The surface that the binder covers on this cyclopentanol dehydrogenase from Betaproteobacteria consists of a short β-strand, a largely hydrophobic helix, part of the N-terminal helix and several loops, some of them carrying acidic side chains. The binder is a 66-residue miniprotein.

Target sequence: MAATIAAYGRLDILVNNAGISGSSVGDPDGVAGWDRVIAINATSVFLGTRRAAKEMAKTGGGSIVNISSIMGIVGSADSHPAYHASKAAVRNHTKAAAVRYGPMNVRVNSVHPGFLPPMLNATNQGGRDSKIPMTPLRRLGKPIEVANGVLFLASDEASFITAAELVIDGGFIAQ

Starting binder: SDDARGVKLRLSRKKPPVQLAGLDPDKVEIKYNPDGTLKSIRIEDDSETAQISRDFVELLIERQEQ

The predicted pose of the binder on its target:
Amino acid sequence: MAATIAAYGRLDILVNNAGISGSSVGDPDGVAGWDRVIAINATSVFLGTRRAAKEMAKTGGGSIVNISSIMGIVGSADSHPAYHASKAAVRNHTKAAAVRYGPMNVRVNSVHPGFLPPMLNATNQGGRDSKIPMTPLRRLGKPIEVANGVLFLASDEASFITAAELVIDGGFIAQ
Amino acid sequence: SDDARGVKLRLSRKKPPVQLAGLDPDKVEIKYNPDGTLKSIRIEDDSETAQISRDFVELLIERQEQ
């Protein structure tokens, strides 16, 4: 944040793409794991959004895109409860921030990816293959497909879009 | 019109400054040209988060050259 302001005197686009899955924190009933997931996935987005909106207001506005998840919209037994909670917090905080910062010409939107391949260098891509039959488009998404949605929301072509939720999941949560 | 075949990204002012949050800053290098435009990005992280962020910046670089 500060380095961008020092170099250019303004900030026009922020993409908040912070997140850890709950799998790395273990015990689904543990408060310490819950708190860590909330701090990394949700609190960081709040702080980044607040700081960015303040800077954008000084220079005529900007666009903030928060990466949530379809798991911030629907529940499951497969993910750590804190993950769902954290992504839901990002989802609804995006709306609150959009309302709060809209008068300063700051747009705030969320993107909700579905299932993508686990890792670029993974030797087994089959961990999410069970989701393919449940996905209307019958495939996993690609990171570039999420990035295109982020780009649109960041651009002036989305100038009247704020507080919106862009689901990029191949239709997975539609049913 | 200024785009007959697709979506044209219109960023405010010449080359809008962009920030990516959620990556370890020690693993990310963003280089800028003297005029403030994005030159390149290198991310030493193979996570899904890093893949999305890399693709987004590469799309941005592509658009600012048009």

Every structure and every effect on binding here is computed, so each is a plausible guess rather than a measurement. Each variant is made from, and compared with, the best design so far, which I call the template. The first template is the starting binder, which cannot be placed on the target with any confidence.

Due to p.Ala21Ile and p.Asp46Glu, made together, the predicted interaction is neither reinforced nor undermined. The first change puts a branched hydrophobic side chain on the binder's first strand, and the second lengthens an acidic loop residue by one methylene. The binding mode is uncertain before and after, so there are no reliable contacts to interpret, and neither change is kept.

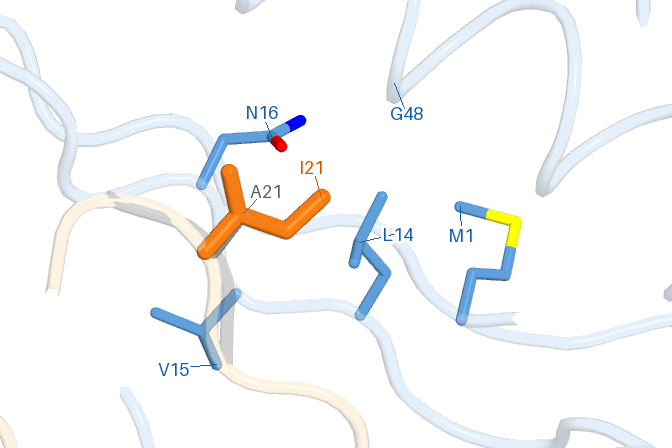
The p.Ala21Ile change, with the old side chain in gray, the new one in orange, and target residues Met1, Leu14, Val15, Asn16 and Gly48 in blue. Each close-up shows one of several predicted models, with close polar atoms joined by dashes; only those that persist from model to model count as bonds in the text.

It is through p.Leu9Ile that the binder is modified next, and its predicted affinity holds steady. Moving the branch point of this loop side chain alters its shape while preserving its size and hydrophobicity. The binder still has no settled position, and the template stays as it is.

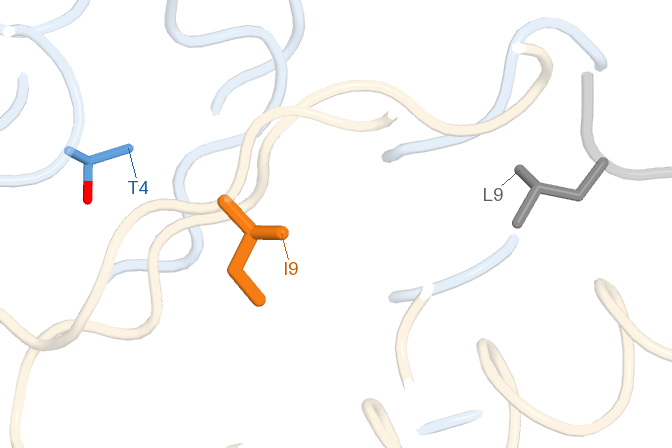
The p.Leu9Ile change near target Thr4, with the old binder laid onto the new pose.

Predicted binding strength for the p.Leu59Phe variant seems lower than for the template. An aromatic ring replaces an aliphatic side chain on the binder's first helix. The ring may be harder to accommodate, but neither design docks convincingly, so contacts cannot explain the loss. Leu59 stays.

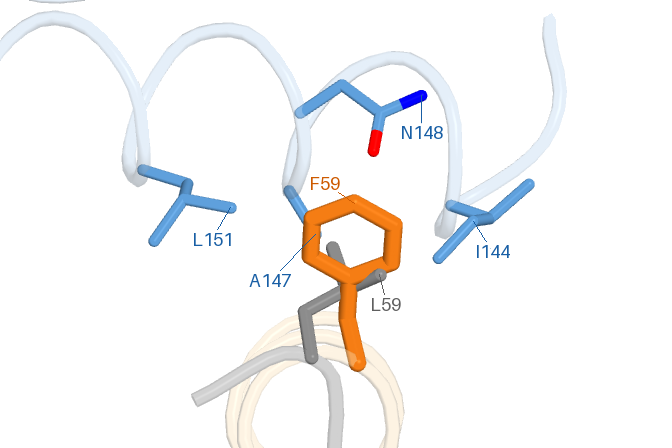
The p.Leu59Phe change with target Ile144, Ala147, Asn148 and Leu151.

In summary, p.Arg13His is predicted to be a neutral change. A long, positively charged side chain in a binder loop gives way to a shorter, mostly uncharged ring. The placement remains unresolved, and the change is dropped.

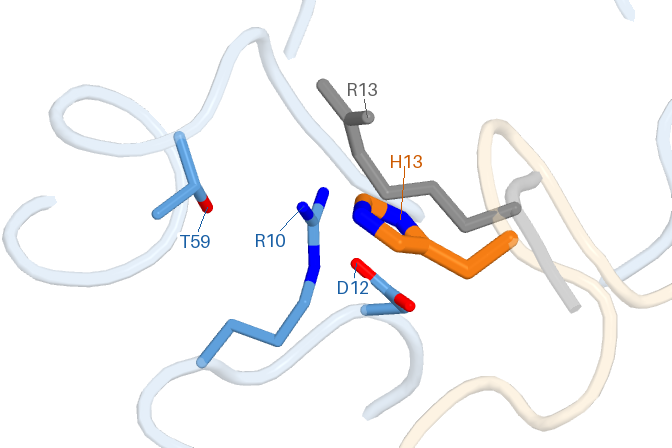
The p.Arg13His change with target Arg10, Asp12 and Thr59.

The computed effect of p.Pro17Lys on binding, judged against the template, is an improvement. The binder now takes up a well-defined position. Its Lys17, on the first strand, makes main-chain hydrogen bonds with the backbone of target Asp12 and Ile13, and lies against target Tyr8 and Arg10. Proline has no amide hydrogen to donate and restricts the backbone, so I infer that removing it lets this strand pair with the target's. The lysine forms no salt bridge, which suggests that its charge is secondary. This variant becomes the template.

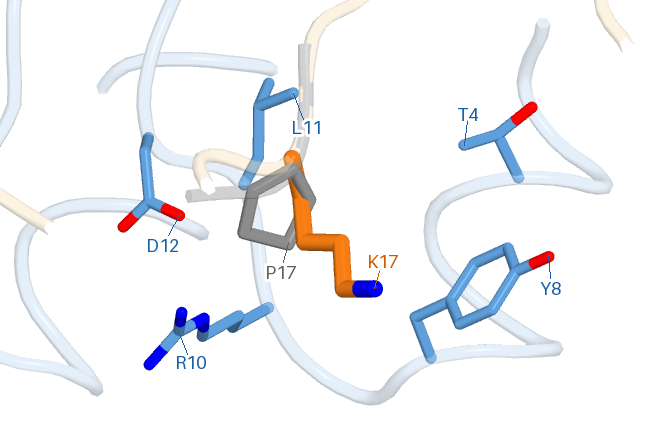
The p.Pro17Lys change with target Thr4, Tyr8, Arg10, Leu11 and Asp12.

The pair p.Arg10Asn and p.Arg13Asn can be flagged as probably tighter than the template in the prediction. Both sit in the loop before the binder's first strand. Binder Asn10 keeps the backbone pairing with target Asp156 and hydrogen-bonds to target Glu157. Binder Arg13 has a salt bridge to target Asp12 and a hydrogen bond to the backbone of target Thr59, but it also sits close to the positive charge of target Arg10. Asn13 simply hydrogen-bonds to that aspartate.

Further off, binder Phe56 and Leu60 come to rest on target Ala154 and Leu151, respectively. Relief of charge repulsion is a plausible reason for the gain, although this variant cannot separate the two changes. Both are carried forward.

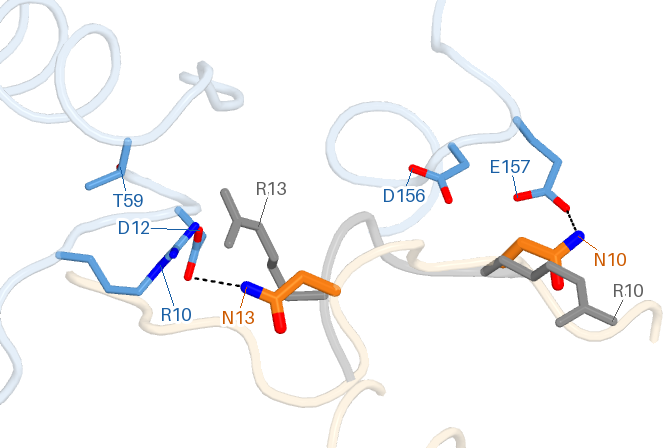
The p.Arg10Asn and p.Arg13Asn changes with target Arg10, Asp12, Thr59, Asp156 and Glu157.

Due to p.Gln51Ile, the modelled interaction is severely undermined. In the template, Gln51 extends from the binder's first helix to lie against target Met119 and Pro143. With isoleucine there, the binder can no longer be placed reliably. A shorter, β-branched side chain may lack the reach and flexibility that this spot requires, however hydrophobic its neighbours are. Gln51 is retained.

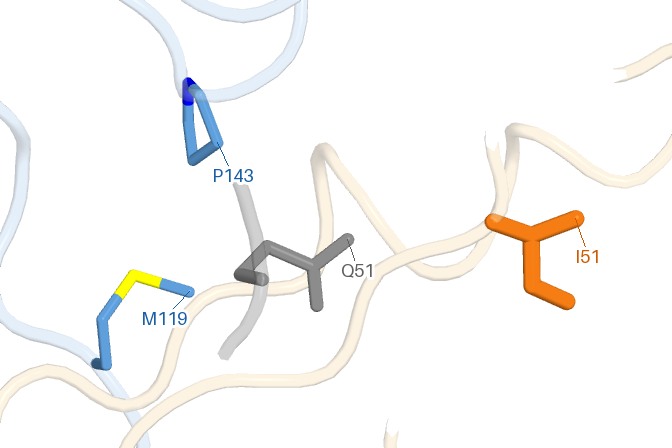
The p.Gln51Ile change beside target Met119 and Pro143, with the variant laid onto the earlier design's pose.

With p.Leu59Asn as the modification, the binder's expected affinity falls. Binder Leu59 rests on Ile144, Ala147, Asn148 and Leu151 of the target's hydrophobic helix, and asparagine trades all that packing for a hydrogen bond to Asn148. Binder Gln19 picks up contacts with target Thr4 and Leu11, evidently without making up the difference. A polar bond is probably poor compensation for uncovering a mostly nonpolar patch, and the template keeps its leucine.

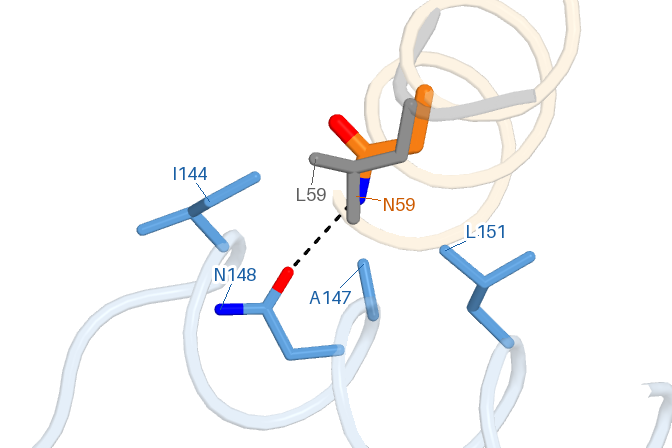
The p.Leu59Asn change with target Ile144, Ala147, Asn148 and Leu151.

Computed binding strength for the p.Gln19Arg variant seems level with the template. Either residue at this strand position pairs with the backbone of target Ile13 and Val15 and touches target Leu14. Arginine gives up the contacts with target Met1, reaches target Leu11 and forms a salt bridge with target Glu55, but it also approaches the like charge of target Arg51. Binder Tyr32 meanwhile loses touch with target Tyr8. Gains and losses appear to cancel around an unchanged backbone pairing, and Gln19 stays.

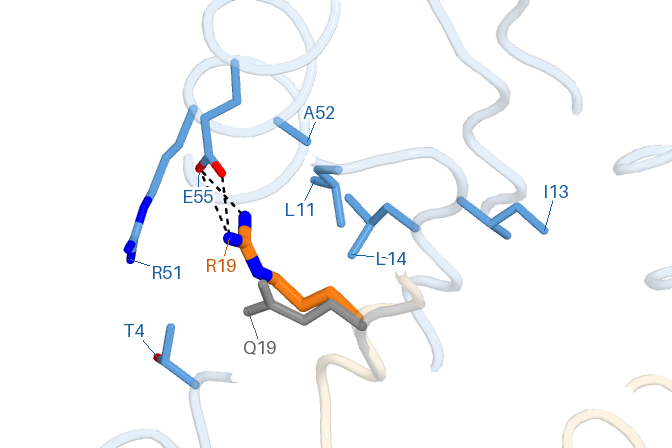
The p.Gln19Arg change with target residues including Leu11, Leu14, Arg51 and Glu55.

For p.Leu59His, the prediction amounts to a setback. Histidine hydrogen-bonds to target Asn148 and still touches Leu151, but it loses the leucine's packing against target Ile144 and Ala147. Phenylalanine, asparagine and histidine have now all fared worse here, which suggests that this patch prefers leucine's aliphatic shape as well as its hydrophobicity. The template is unchanged.

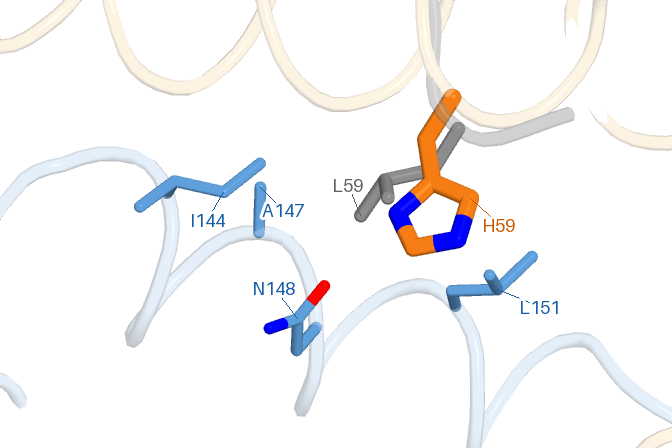
The p.Leu59His change with target Ile144, Ala147, Asn148 and Leu151.

Judged against the template, the effect of p.Leu11Phe on predicted binding is an improvement. Leu11, in the binder's loop, touches only target Ser155. The phenyl ring keeps that contact and extends to target Ile13 and Ala154, while binder Asn13 settles against target Asp12. The larger side chain probably helps by filling the space between the target's strand and the end of its hydrophobic helix. Phe11 joins the template.

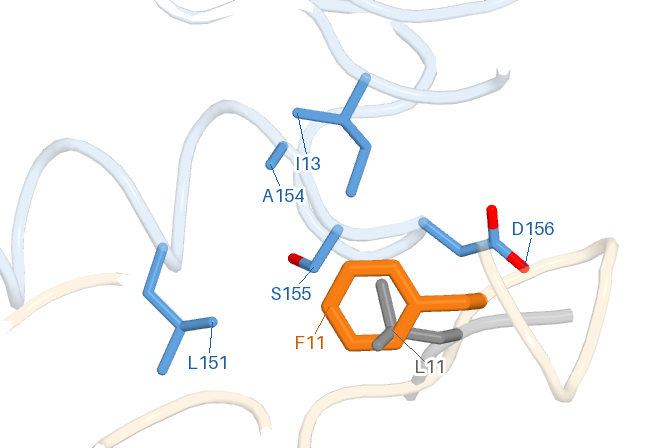
The p.Leu11Phe change with target Ile13, Leu151, Ala154, Ser155 and Asp156.

I would flag p.Asn10Arg as probably indistinguishable from the template in modelled affinity. Restoring the binder's original arginine preserves the backbone hydrogen bonds with target Asp156 and Glu157, and replaces the asparagine's side-chain hydrogen bond to Glu157 with packing and a salt bridge. An ion pair at a protein surface often gains little over a neutral hydrogen bond, because both charges are already well solvated, and that may apply here. The change is not taken up.

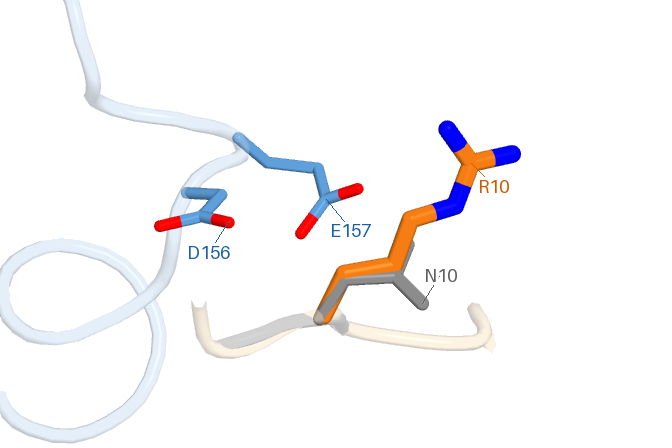
The p.Asn10Arg change with target Asp156 and Glu157.

Due to p.Glu48Phe, the predicted interaction is greatly weakened. Glu48, near the start of the binder's first helix, lies against target Met119 and forms a salt bridge with target Arg128. With phenylalanine, the complex loses its defined arrangement. A bulky ring may not fit against this target loop, though without a trustworthy structure that remains a guess. The variant is set aside.

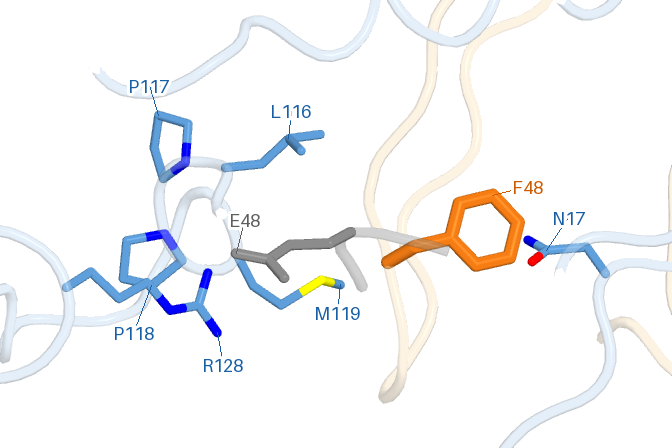
The p.Glu48Phe change with target Asn17, Leu116, Pro117, Pro118, Met119 and Arg128.

It is through p.Leu9Tyr and p.Glu48Pro together that the binder is next altered, and its computed affinity rises. Binder Tyr9 covers the same target residues as the leucine, namely Leu151, Phe152, Ser155 and Glu157, a mixed patch that could suit a ring with a polar tip. Binder Pro48 gives up target Met119 and the salt bridge to Arg128, and sits against target Leu116 and Pro118.

The salt bridge is therefore dispensable, at least in this combination. Proline is often comfortable in the first turn of a helix, and it offers a compact nonpolar surface to a nonpolar loop. Either change could be responsible for the gain, and both enter the template.

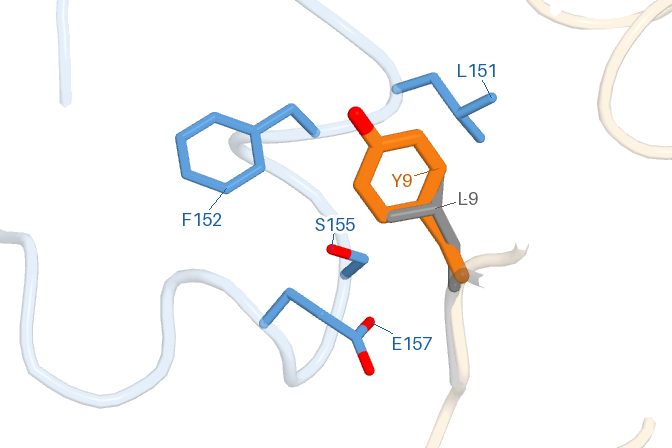
The p.Leu9Tyr change with target Leu151, Phe152, Ser155 and Glu157.

For the variant carrying p.Pro16Arg and p.Lys17Leu, predicted binding strength seems far lower than for the template. The local contacts do not account for this. Binder Pro16 only grazes target Asp12 and Ile13, whereas Arg16 packs against both and forms a salt bridge with target Asp156, and Leu17 reproduces the lysine's contacts.

The losses lie in the preceding binder loop, where Asn10, Ser12 and Asn13 lose hydrogen bonds to target Glu157, Asp156 and Asp12, respectively. Perhaps the proline holds that loop in shape, or the arginine competes for its acidic partners, but a cost from Leu17 cannot be excluded. Neither change is kept.

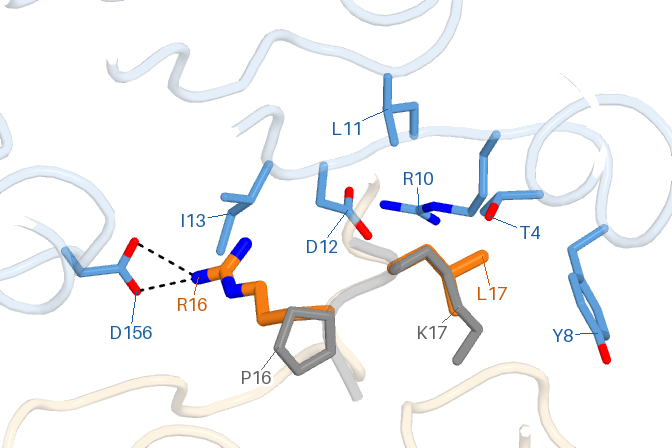
The p.Pro16Arg and p.Lys17Leu changes with target residues including Tyr8, Arg10, Asp12, Ile13 and Asp156.

In short, p.Ala21Arg is computed to be a neutral change. This binder strand residue keeps its backbone pairing with target Val15 and Asn17. The arginine exchanges alanine's contact with target Asn16 for contacts with target Leu14 and Gly48 and a hydrogen bond to the backbone of target Ser44, while binder Pro16 closes on target Asp12. The position seems to contribute mainly through its main chain, and Ala21 remains.

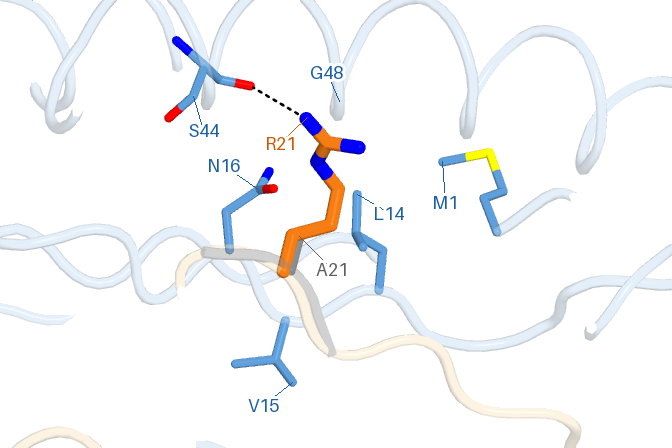
The p.Ala21Arg change with target Met1, Leu14, Val15, Asn16, Ser44 and Gly48.

The effect of p.Asn10Arg on modelled binding, judged this time against a template containing Tyr9 and Pro48, is an improvement. As before, binder Arg10 retains the backbone hydrogen bonds with target Asp156 and Glu157 and forms a salt bridge to Glu157. Elsewhere, binder Pro16 gains contact with target Asp12, and binder Leu59 slips off target Leu151.

The contacts do not clearly explain why a previously neutral change now helps, though the neighbouring Tyr9 may position the loop differently. The result also hints that the earlier gain from the two asparagines owes more to position 13. Arg10 goes into the template.

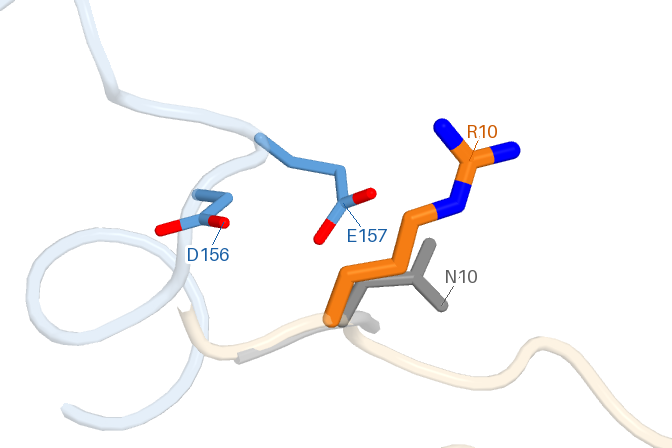
The p.Asn10Arg change shown with target Asp156 and Glu157.

The pair p.Gln19Met and p.Pro48Thr can be flagged as probably indistinguishable from the template in predicted binding. Binder Met19 preserves the strand pairing and the packing against target Met1, Leu11 and Leu14, but loses glutamine's hydrogen bonds to target Thr4 and the Met1 backbone. Binder Thr48 stays against target Leu116 and hydrogen-bonds to the backbone of target Pro117, Pro118 and Met119. Both changes may be neutral, or one may offset the other, and neither is adopted.

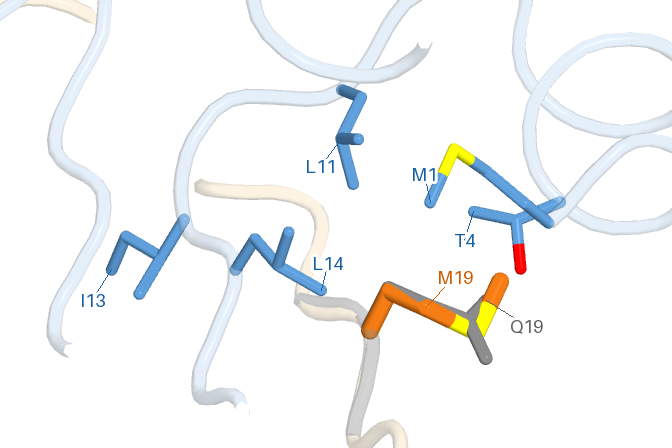
The p.Gln19Met change with target Met1, Thr4, Leu11, Ile13 and Leu14.

The best design overall is thus the template produced by the second p.Asn10Arg variant. It differs from the start by p.Leu9Tyr, p.Leu11Phe, p.Arg13Asn, p.Pro17Lys and p.Glu48Pro, with position 10 back at its original arginine. It is predicted to bind far better than the starting binder, through a confidently modelled interface.

Final binder: SDDARGVKYRFSNKKPKVQLAGLDPDKVEIKYNPDGTLKSIRIEDDSPTAQISRDFVELLIERQEQ

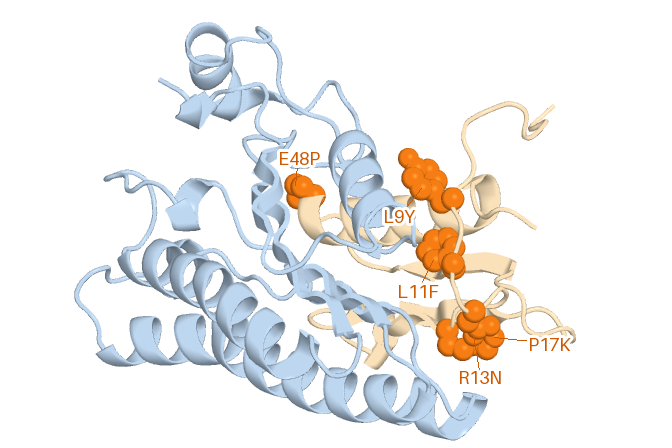
The whole final complex, with the target in pale blue, the binder in pale orange and the side chains that differ from the start as orange spheres.

What the predictions favor against this target is, first, a binder strand that pairs with the target backbone from Asp12 to Asn17. Binder positions 17, 19 and 21 carry that pairing. Position 17 appears to need a residue with a free backbone amide, so proline is best avoided there. Positions 19 and 21 tolerate quite different side chains, with no predicted gain from those tried.

They also favor a binder loop fitted to target Asp12, Asp156 and Glu157 and the nonpolar surface beside them. That means a large hydrophobic residue such as phenylalanine at 11, hydrogen bonding from Ser12, and probably a small neutral polar residue at 13, where a positive charge would lie near target Arg10. Arginine at binder position 10 helps in the final context, and tyrosine at 9 fits, although its own contribution is not isolated. Replacing binder Pro16 and Lys17 together with arginine and leucine is strongly disfavored despite the added salt bridge.

Finally, they favor a binder helix that lays Ile52, Phe56, Leu59 and Leu60 along the target's hydrophobic helix, with leucine preferred at 59 over the aromatic and polar residues tried. Near the start of the binder helix, they favor a compact residue such as proline at 48 and the flexible glutamine at 51. Phenylalanine at 48 and isoleucine at 51 are the ones to avoid, since either alone costs the binder its predicted place on the target.